Gamma-glutamylcyclotransferase, here from Planctomycetota, offers the binder a mixed surface: a greasy patch on its helices, an arginine beside it, and loops whose backbone is open to hydrogen bonds. The antibody's heavy chain covers the helices and the light chain covers most of the loops. Structures and outcomes alike are a model's predictions, and no experiment has confirmed any of them.

Target sequence: MKPLLAVYGLLRRGERLSGILRESRLLETTTLPGFDLYDLGDYPAAVPGTGGITVEVYELPGDSLLALLDEAEGVHEVPPLYRRERVGEWHLYLYARPLVGSPRIPSGDWLA

Starting binder, heavy then light chain: VH: EVQLLESGGGLVQPGGSLRLSCAASGFNLIVSEMSWVRQAPGKGLEWVSAIFNWDDNTYYADSVKGRFTISRDNSKNTLYLQMNSLRAEDTAVYYCAKRGPGFDYWGQGTLVTVSS VL: DIQMTQSPSSLSASVGDRVTITCRASQSVGNRLNWYQQKPGKAPKLLIYAARQLQSGVPSRFSGSGSGTDFTLTISSLQPEDFATYYCQQSAGPYSLTFGQGTKVEIK

This is the structural model for those sequences.
């Protein structure tokens, strides 16, 4: 089964890292409940919460791209920058460091 | 562990050319945003050029546009800066830097001196 | 280009002092503001990103504040290893990144 990835930040269409997904297929854009979105200037931070975040869901060509995305998201740093979690059948990168006074994005949509 | 090692600096005459290299290890350049940042002797930091994302989009400071070219060879995990039509004001230590949350990894720098 | 102006250009301080360095942008940069420390002969080291987020491995005596155009780096109790030059850097411009001119912190 090809991996499914929900993206909300720099991997979204037109954003700085979107080229990493050029061989992936966009399936849908939707709101994922249970998360709040914060503004870190250069990129957003999604964390568990009571709101919703706008995501684009991609079908990836395979697990090797998921491993490269883990590198791009700093999953293997100590401490990690982001951690990869499962939400249903979708992979999702959640911000894994403390948030210090960062503004919430009330819409949950990085592009709005 | 992430490591960046610059090389290729040296003495060159105005109008000359140099090619700088930055050997990267501990991460894949293909998924990384990389920059060159320079520092003239006794002066502050100046961003020079960046290469972003998988598709190799490139960007340049106005002071170097048309003269410098950033590139990378993902099979060698190496970043390059081709510097042409060099001027005295290009004299600096040149750093390669990886962009994560800010420039979180830097090389040790390589000195370029442009002097008659 | 967005100009970044640091103040002061240099200062002298004693171990244990509270040190404050300011950075002003010529136009709003939101929270796209980073702080770096540089010691002589060494590459810069990231201290603070996104105006106030502490980079991994940086001591908690360092903190950042501000948004928009006015930003502050604070060292709550200066240590011997903190004598260095500090730079702010904005990342809000469309792929045009600019640094402040630097603030040298010297032992007194």
């Amino acid at each position: 089964m090809k991996p499914l990835l929900a993206v909300y930040g720099l991997l979204r269409r037109g954003e700085r890292l979107s080229g990493i997904l050029r061989e992936s297929r966009l399936l849908e854009t939707t709101t994922l409940p249970g998360f709040d979105l914060y503004d870190l200037g250069d990129y957003p931070a999604a964390v568990p919460g009571t709101g919703g975040i706008t995501v684009e869901v991609y079908e990836l060509p395979g697990d090797s791209l998921l491993a490269l995305l883990d590198e791009a998201e700093g999953v293997h740093e100590v401490p990690p920058l982001y951690r990869r979690e499962r939400v249903g059948e979708w992979h999702l990168y959640l911000y894994a460091r403390p948030l210090v006074g960062s503004p919430r994005i009330p819409s949950g949509d990085w592009l709005a | 562990e992430v490591q960046l090692l610059e090389s290729g600096g040296g003495l060159v005459q105005p109008g000359g050319s140099l090619r700088l290299s930055c050997a990267a290890s501990g991460f894949n350049l293909i998924v990384s945003e990389m920059s060159w940042v320079r520092q003239a002797p006794g002066k502050g930091l100046e961003w020079v050029s960046a290469i972003f994302n998988w598709d190799d989009n490139t960007y340049y400071a106005d002071s170097v546009k048309g003269r410098f070219t950033i590139s990378r060879d993902n099979s060698k995990n190496t970043l390059y800066l081709q510097m042409n039509s060099l001027r005295a004001e290009d004299t600096a230590v040149y750093y390669c830097a990886k962009r994560g949350p800010g420039f979180d990894y830097w090389g040790q720098g390589t000195l370029v001196t442009v002097s008659s | 280009d967005i100009q970044m102006t640091q103040s002061p250009s240099s200062l002298s301080a004693s171990v244990g002092d509270r040190v404050t360095i300011t950075c002003r942008a010529s136009q709003s940069v939101g929270n796209r503001l980073n702080w770096y420390q540089q010691k002589p002969g060494k590459a810069p080291k990231l201290l603070i990103y996104a105006a106030r987020q502490l980079q991994s491995g940086v001591p908690s005596r360092f903190s950042g504040s501000g948004s928009g155009t006015d930003f502050t780096l604070t060292i709550s109790s200066l240590q011997p290893e903190d004598f260095a030059t500090y730079y702010c850097q904005q990342s809000a411009g469309p792929y045009s990144l600019t640094f402040g001119q630097g603030t040298k912190v010297e032992i007194k």

Numbering runs sequentially along each chain. The starting binder is the first incumbent; a variant takes its place only if it is predicted to do better.

### Heavy V31W and R99W

Heavy V31 lies against the target's I20, L68 and A72, while heavy R99 forms a salt bridge with the target's D42, though the like-charged R16 is close by. What follows if both become tryptophan?

Computed binding goes down sharply, and the incumbent stays. The model finds no reliable placement for this variant, so there are no new contacts to read. One likely factor is charge: tryptophan cannot pair with D42 as arginine does.

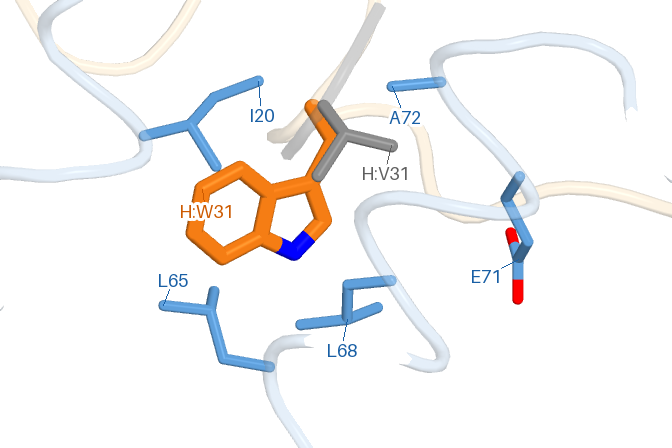
Heavy V31W near the target's I20, L68 and A72, with the variant laid onto the earlier pose; old side chain gray, new one orange, target residues blue. These views use one predicted model apiece and draw its polar contacts as dashes; a bond that most other predictions lack is treated as absent in the text.

### Heavy N28L and R99K, light R32K and Y49H

Heavy N28 touches L68 and hydrogen-bonds to E71 through both backbone and side chain. Heavy R99 pairs with D42, light R32 holds the backbone of G41, and light Y49 hydrogen-bonds to Y95. Can all four be exchanged?

Predicted binding is unchanged, so the incumbent stays. Heavy L28 keeps only its contact with E71, light K32 still rests on G41, and light H49 just grazes Y43 and Y95. Heavy K99 keeps the salt bridge with D42, and heavy K98 gains one with E77. Preserved positive charge probably helps to offset the lost hydrogen bonds.

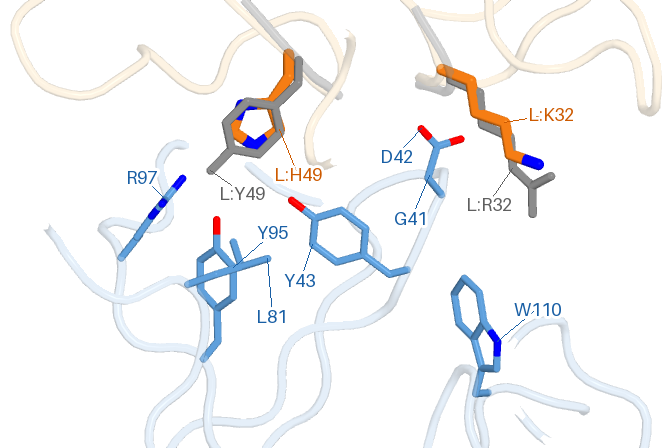
Light R32K and Y49H near the target's G41, D42, Y43 and Y95.

### Heavy N53L and R99D

The side chain of heavy N53 hydrogen-bonds to the backbone of the target's R16 and also meets L17. What if it turns greasy while heavy R99 turns acidic?

Computed binding goes down, and by a wide margin; the incumbent is kept. Heavy L53 still touches L17 but loses the hydrogen bond, and heavy D99 finds no steady partner. An acid facing the acidic D42 would be expected to repel it.

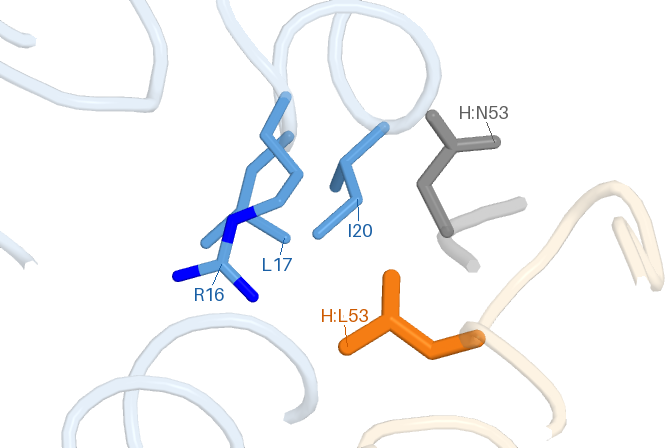
Heavy N53L near the target's R16, L17 and I20.

### Heavy E33R, F52P and P101G, light S56V

Heavy E33 forms a salt bridge with the target's R16 and touches L17. Heavy F52 also lies on R16, heavy P101 meets L81, and light S56 hydrogen-bonds to the backbone of V78. How does the interface take these four replacements?

Predicted binding is much reduced, and the incumbent holds. Heavy R33 finds a new salt bridge with D42, but it also crowds R16 with like charge, a probable cost. Heavy P52 loses its contact, heavy G101 only skims D42 and Y43, and light V56 moves to P79 and R97.

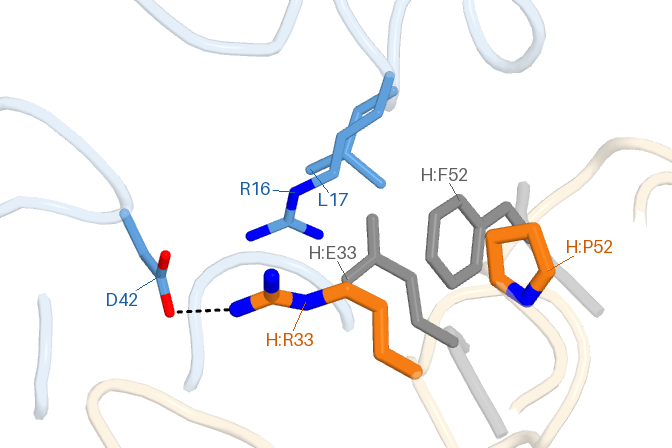
Heavy E33R and F52P near the target's R16, L17 and D42.

### Heavy P101A and light R52G

Light R52 lies along the target's V100 and G101 and hydrogen-bonds to the backbone of G101. What does trimming it to glycine do, with heavy P101 cut to alanine as well?

Computed binding goes down heavily, leaving the incumbent in place. Heavy A101 shifts from L81 to Y43, and light G52 has only a faint touch on V100. Glycine has no side chain to replace arginine's contacts, which may explain part of the loss.

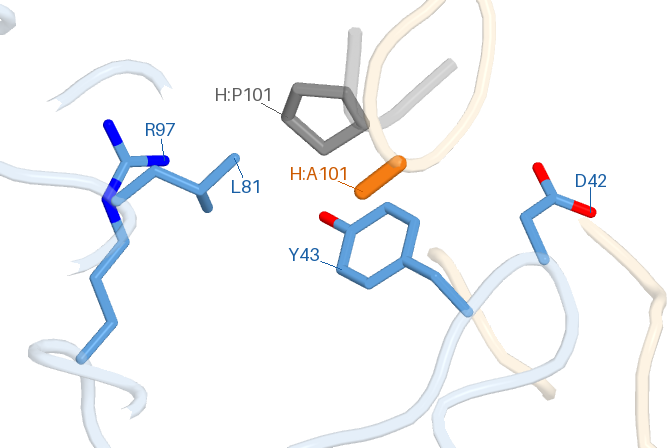
Heavy P101A near the target's D42, Y43 and L81.

### Heavy E33D, F52Y and G100L, light Q55E

These are mostly gentle replacements. Heavy E33 and F52 both meet the target's R16, heavy G100 only brushes Y43, and light Q55 hydrogen-bonds to R97. Does similar chemistry give a similar result?

Not quite: predicted binding is plainly reduced, and the incumbent remains. Heavy D33 keeps the salt bridge with R16 but loses L17, heavy Y52 stays on R16, and heavy L100 touches nothing steadily. Light E55 pairs with R97 yet sits near the like-charged E77. Aspartate's shorter side chain may be one weakness.

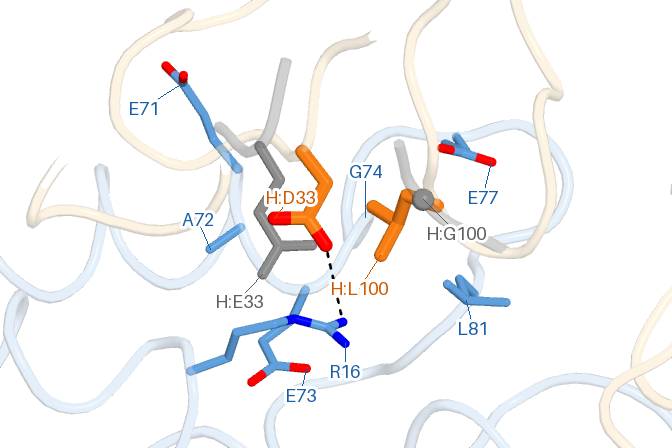
Heavy G100L and E33D near the target's R16, E77 and L81.

### Heavy V31L and E33K, light Y49M and Y95V

Heavy V31 sits on the greasy patch, heavy E33 pairs with the target's R16, and light Y49 hydrogen-bonds to the target's Y95. The light chain's own Y95 has no steady contact. Where does this combination lead?

Computed binding goes down by a large amount, and the incumbent survives. With no trustworthy pose, the contacts cannot explain the fall. Charge offers a cautious guess, since lysine at heavy 33 would put positive against positive at R16.

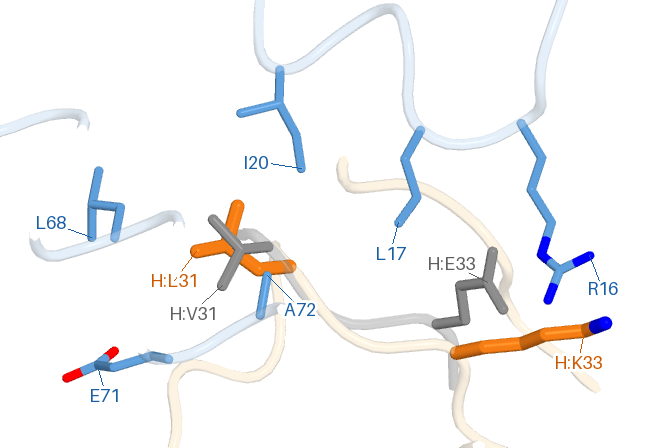
Heavy V31L and E33K near the target's R16, L17, I20 and L68.

### Heavy R99I and light S91A

Both old residues reach the target's D42, heavy R99 by a salt bridge and light S91 by a hydrogen bond. What if neither side chain is polar any longer?

Predicted binding is greatly reduced; the incumbent is untouched. The model gives no dependable pose. Isoleucine and alanine side chains can form neither link, so D42 is probably left unsatisfied.

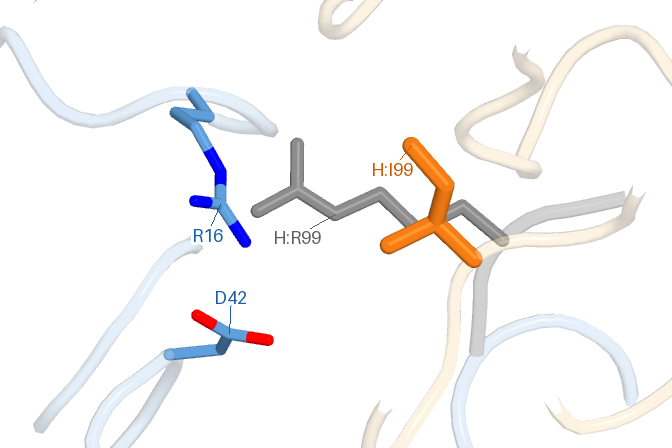
Heavy R99I near the target's R16 and D42.

### Heavy F52E and W54F

Heavy F52 lies on the target's R16. Heavy W54 spreads over G19, I20, R22, L65 and L68. What comes of an acid at the first position and a smaller aromatic ring at the second?

Predicted binding is improved, and both replacements carry forward in a new incumbent. Heavy F54 settles on I20, L68 and A72, while heavy E52 makes no steady contact. Light R32 gains a salt bridge with D42. The smaller ring may suit the greasy patch better, but the two edits are not separated.

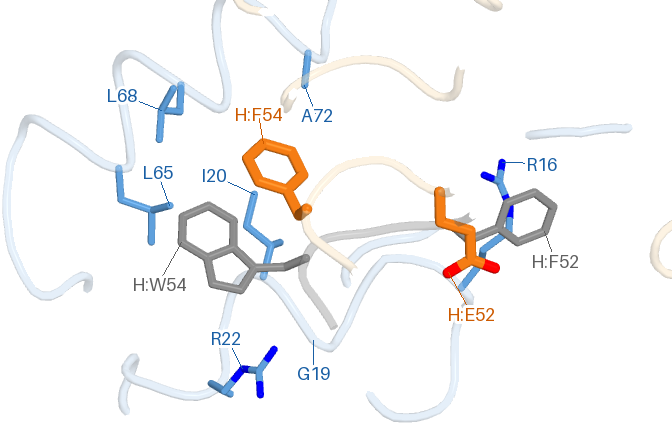
Heavy W54F and F52E near the target's R16, I20, L68 and A72.

### Heavy F54L and light R52Y

The new heavy F54 covers I20, L68 and A72, and light R52 still holds V100 and G101. Would leucine and tyrosine serve as well?

Computed binding goes down plainly, so the incumbent stands. Heavy L54 touches G19 and I20 but misses L68 and A72. Light Y52 meets G101 and S102 without the old backbone hydrogen bond. Leucine's lack of an aromatic ring may leave the patch less well covered.

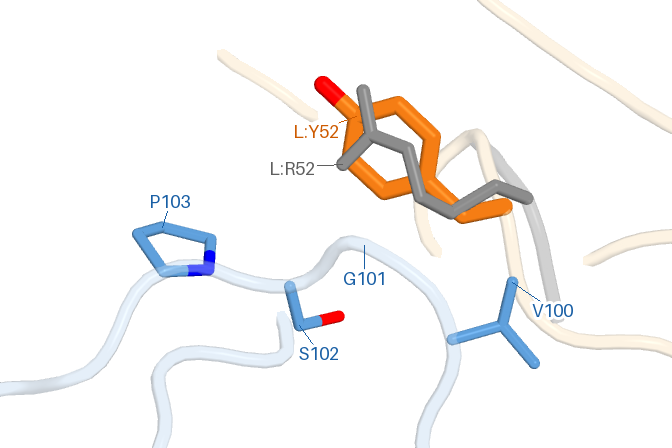
Light R52Y near the target's V100, G101, S102 and P103.

### Heavy I30Y, V31A and G100F, light P94R

In the incumbent, heavy I30, heavy G100 and light P94 have no steady contact with the target, and heavy V31 lies against E71 and A72. Can the idle positions be put to work?

Predicted binding is improved again, and all four replacements join the incumbent. Heavy Y30 reaches L68, heavy F100 reaches Y43, and heavy A31 keeps its contacts. Heavy E52 now meets R16, as does light R94 despite its like charge. The added aromatic contacts are a plausible source of the gain, though no single edit can claim it.

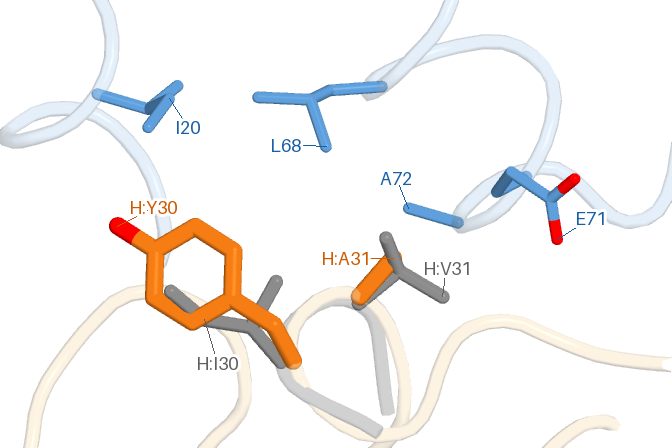
Heavy V31A and I30Y near the target's L68, E71 and A72.

### Heavy Y30W and F54W, light N31Y and A50I

Heavy Y30 and F54 share the greasy patch. The side chain of light N31 hydrogen-bonds to the backbone of D39 and G41, and light A50 rests on L40. Is there room for something larger at all four?

Computed binding goes down steeply, and the incumbent is retained. No reliable pose emerges, so the contacts are silent. Every replacement is bulkier than what it replaces, which makes crowding a reasonable suspicion.

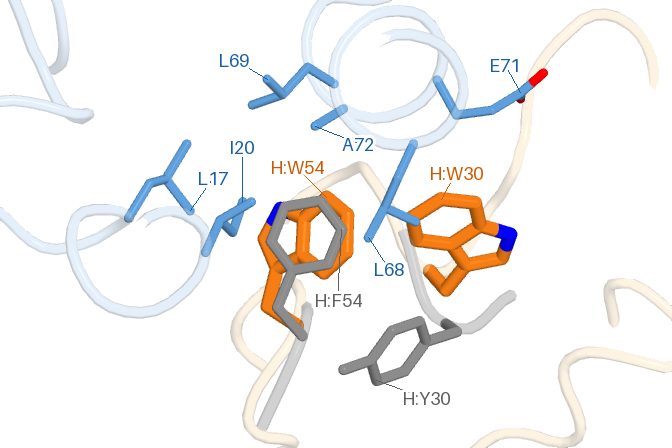
Heavy F54W and Y30W near the target's I20, L68, L69 and A72.

### Heavy F27I, E33D and P101N, light Q53R

Heavy F27 just brushes E71, heavy E33 pairs with R16, and heavy P101 meets L81. Light Q53 lies on L40, L99 and V100, with hydrogen bonds to S102 and the backbone of V100. What do these four replacements bring?

Predicted binding is strongly reduced, and the incumbent stays. New hydrogen bonds do appear, from heavy N101 to the backbone of L40 and D42, and from light R53 to that of D39. Heavy I27 merely skims E77, however, and heavy D33 loses its salt bridge, perhaps because aspartate is shorter.

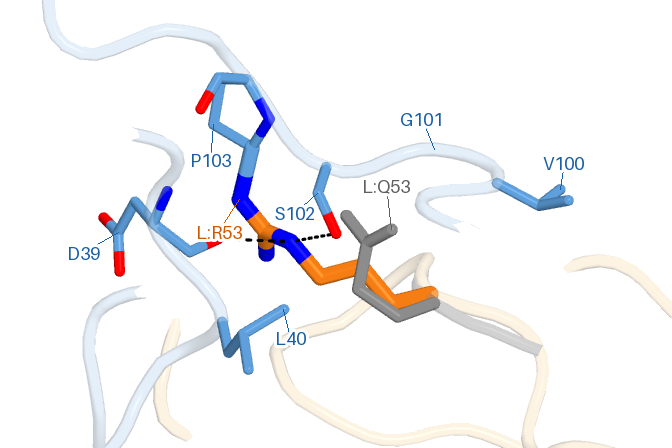
Light Q53R near the target's D39, L40, V100 and S102, with the old binder laid onto the new pose.

### Heavy F54V and light S56D

Heavy F54 covers I20, L68, L69 and A72, while light S56 now rests on P79. What if the ring gives way to a small branched side chain and the serine to an acid?

Computed binding goes down by a wide margin; the incumbent keeps its place. Light D56 still touches P79, but heavy V54 reaches only I20. Valine is probably too small to cover the patch.

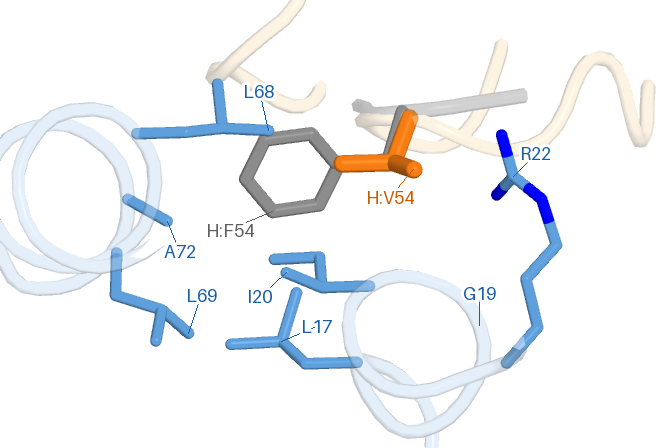
Heavy F54V near the target's I20, L68, L69 and A72.

### Heavy A31L, F54I and Y105L, light Y49F

Heavy A31 touches E71 and A72, and heavy F54 covers the greasy patch. Heavy Y105 hydrogen-bonds to E77, as light Y49 does to Y95. Can greasy side chains do all this work?

Predicted binding is reduced, clearly though not drastically, and the incumbent is unchanged. Heavy L31 adds I20 and L68, while heavy I54 shifts to L17, G19 and I20. Heavy L105 has no steady contact, and light F49 only grazes Y43 and Y95. Losing two tyrosine hydroxyls, and their hydrogen bonds, likely hurts.

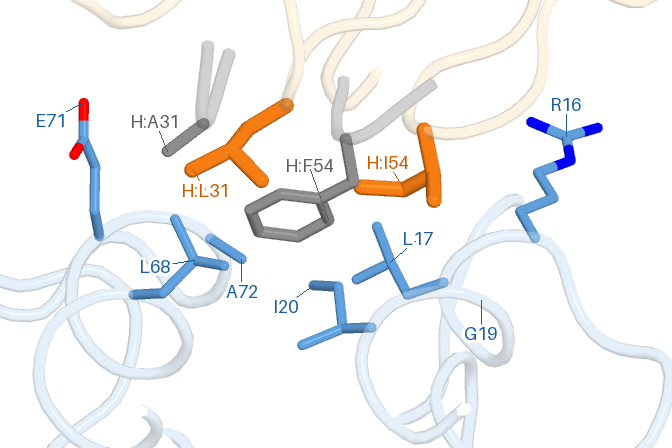
Heavy F54I and A31L near the target's L17, I20, L68 and A72.

### What this target wants from a binder

The best design overall is the last incumbent, which is predicted to bind better than the start. It carries heavy I30Y, V31A, F52E, W54F and G100F, and light P94R.

Final binder, heavy then light chain: VH: EVQLLESGGGLVQPGGSLRLSCAASGFNLYASEMSWVRQAPGKGLEWVSAIENFDDNTYYADSVKGRFTISRDNSKNTLYLQMNSLRAEDTAVYYCAKRFPGFDYWGQGTLVTVSS VL: DIQMTQSPSSLSASVGDRVTITCRASQSVGNRLNWYQQKPGKAPKLLIYAARQLQSGVPSRFSGSGSGTDFTLTISSLQPEDFATYYCQQSAGRYSLTFGQGTKVEIK

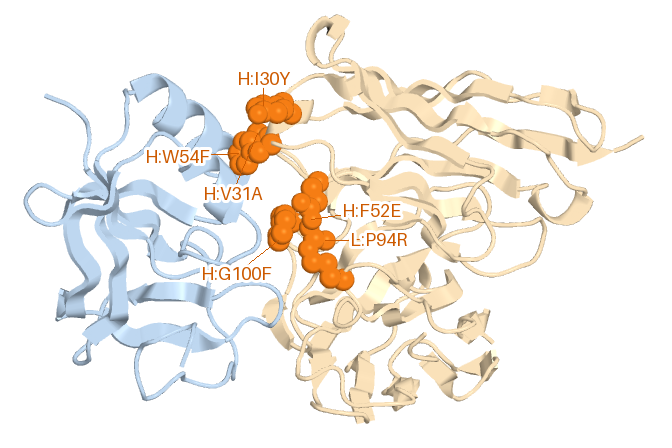
The whole final complex, target pale blue and binder pale orange, with side chains that differ from the start as orange spheres.

The predictions favor a positive side chain at heavy 99, facing D42: lysine is tolerated, while tryptophan, aspartate and isoleucine all appear in variants that fall far. They favor glutamate at heavy 33, opposite R16. Shorter aspartate and positively charged residues there occur only in weaker variants.

On the patch around I20 and L68, phenylalanine at heavy 54 looks best. Tryptophan, leucine, valine and isoleucine each lose to it, always alongside other edits. Its neighbor at heavy 31 seems to prefer a small residue, and aromatic rings at heavy 30 and 100 may help.

On the loops, the light chain does best with polar side chains that can hydrogen-bond, notably R52 and Q53. Y49 is less strict, since histidine appears there at no overall cost.

What to avoid is extra bulk on the greasy patch, acid facing D42, and positive charge at heavy 33. Light R94 shows that like charge near R16 is not always ruinous. Because every variant combines edits, these remain leanings rather than rules.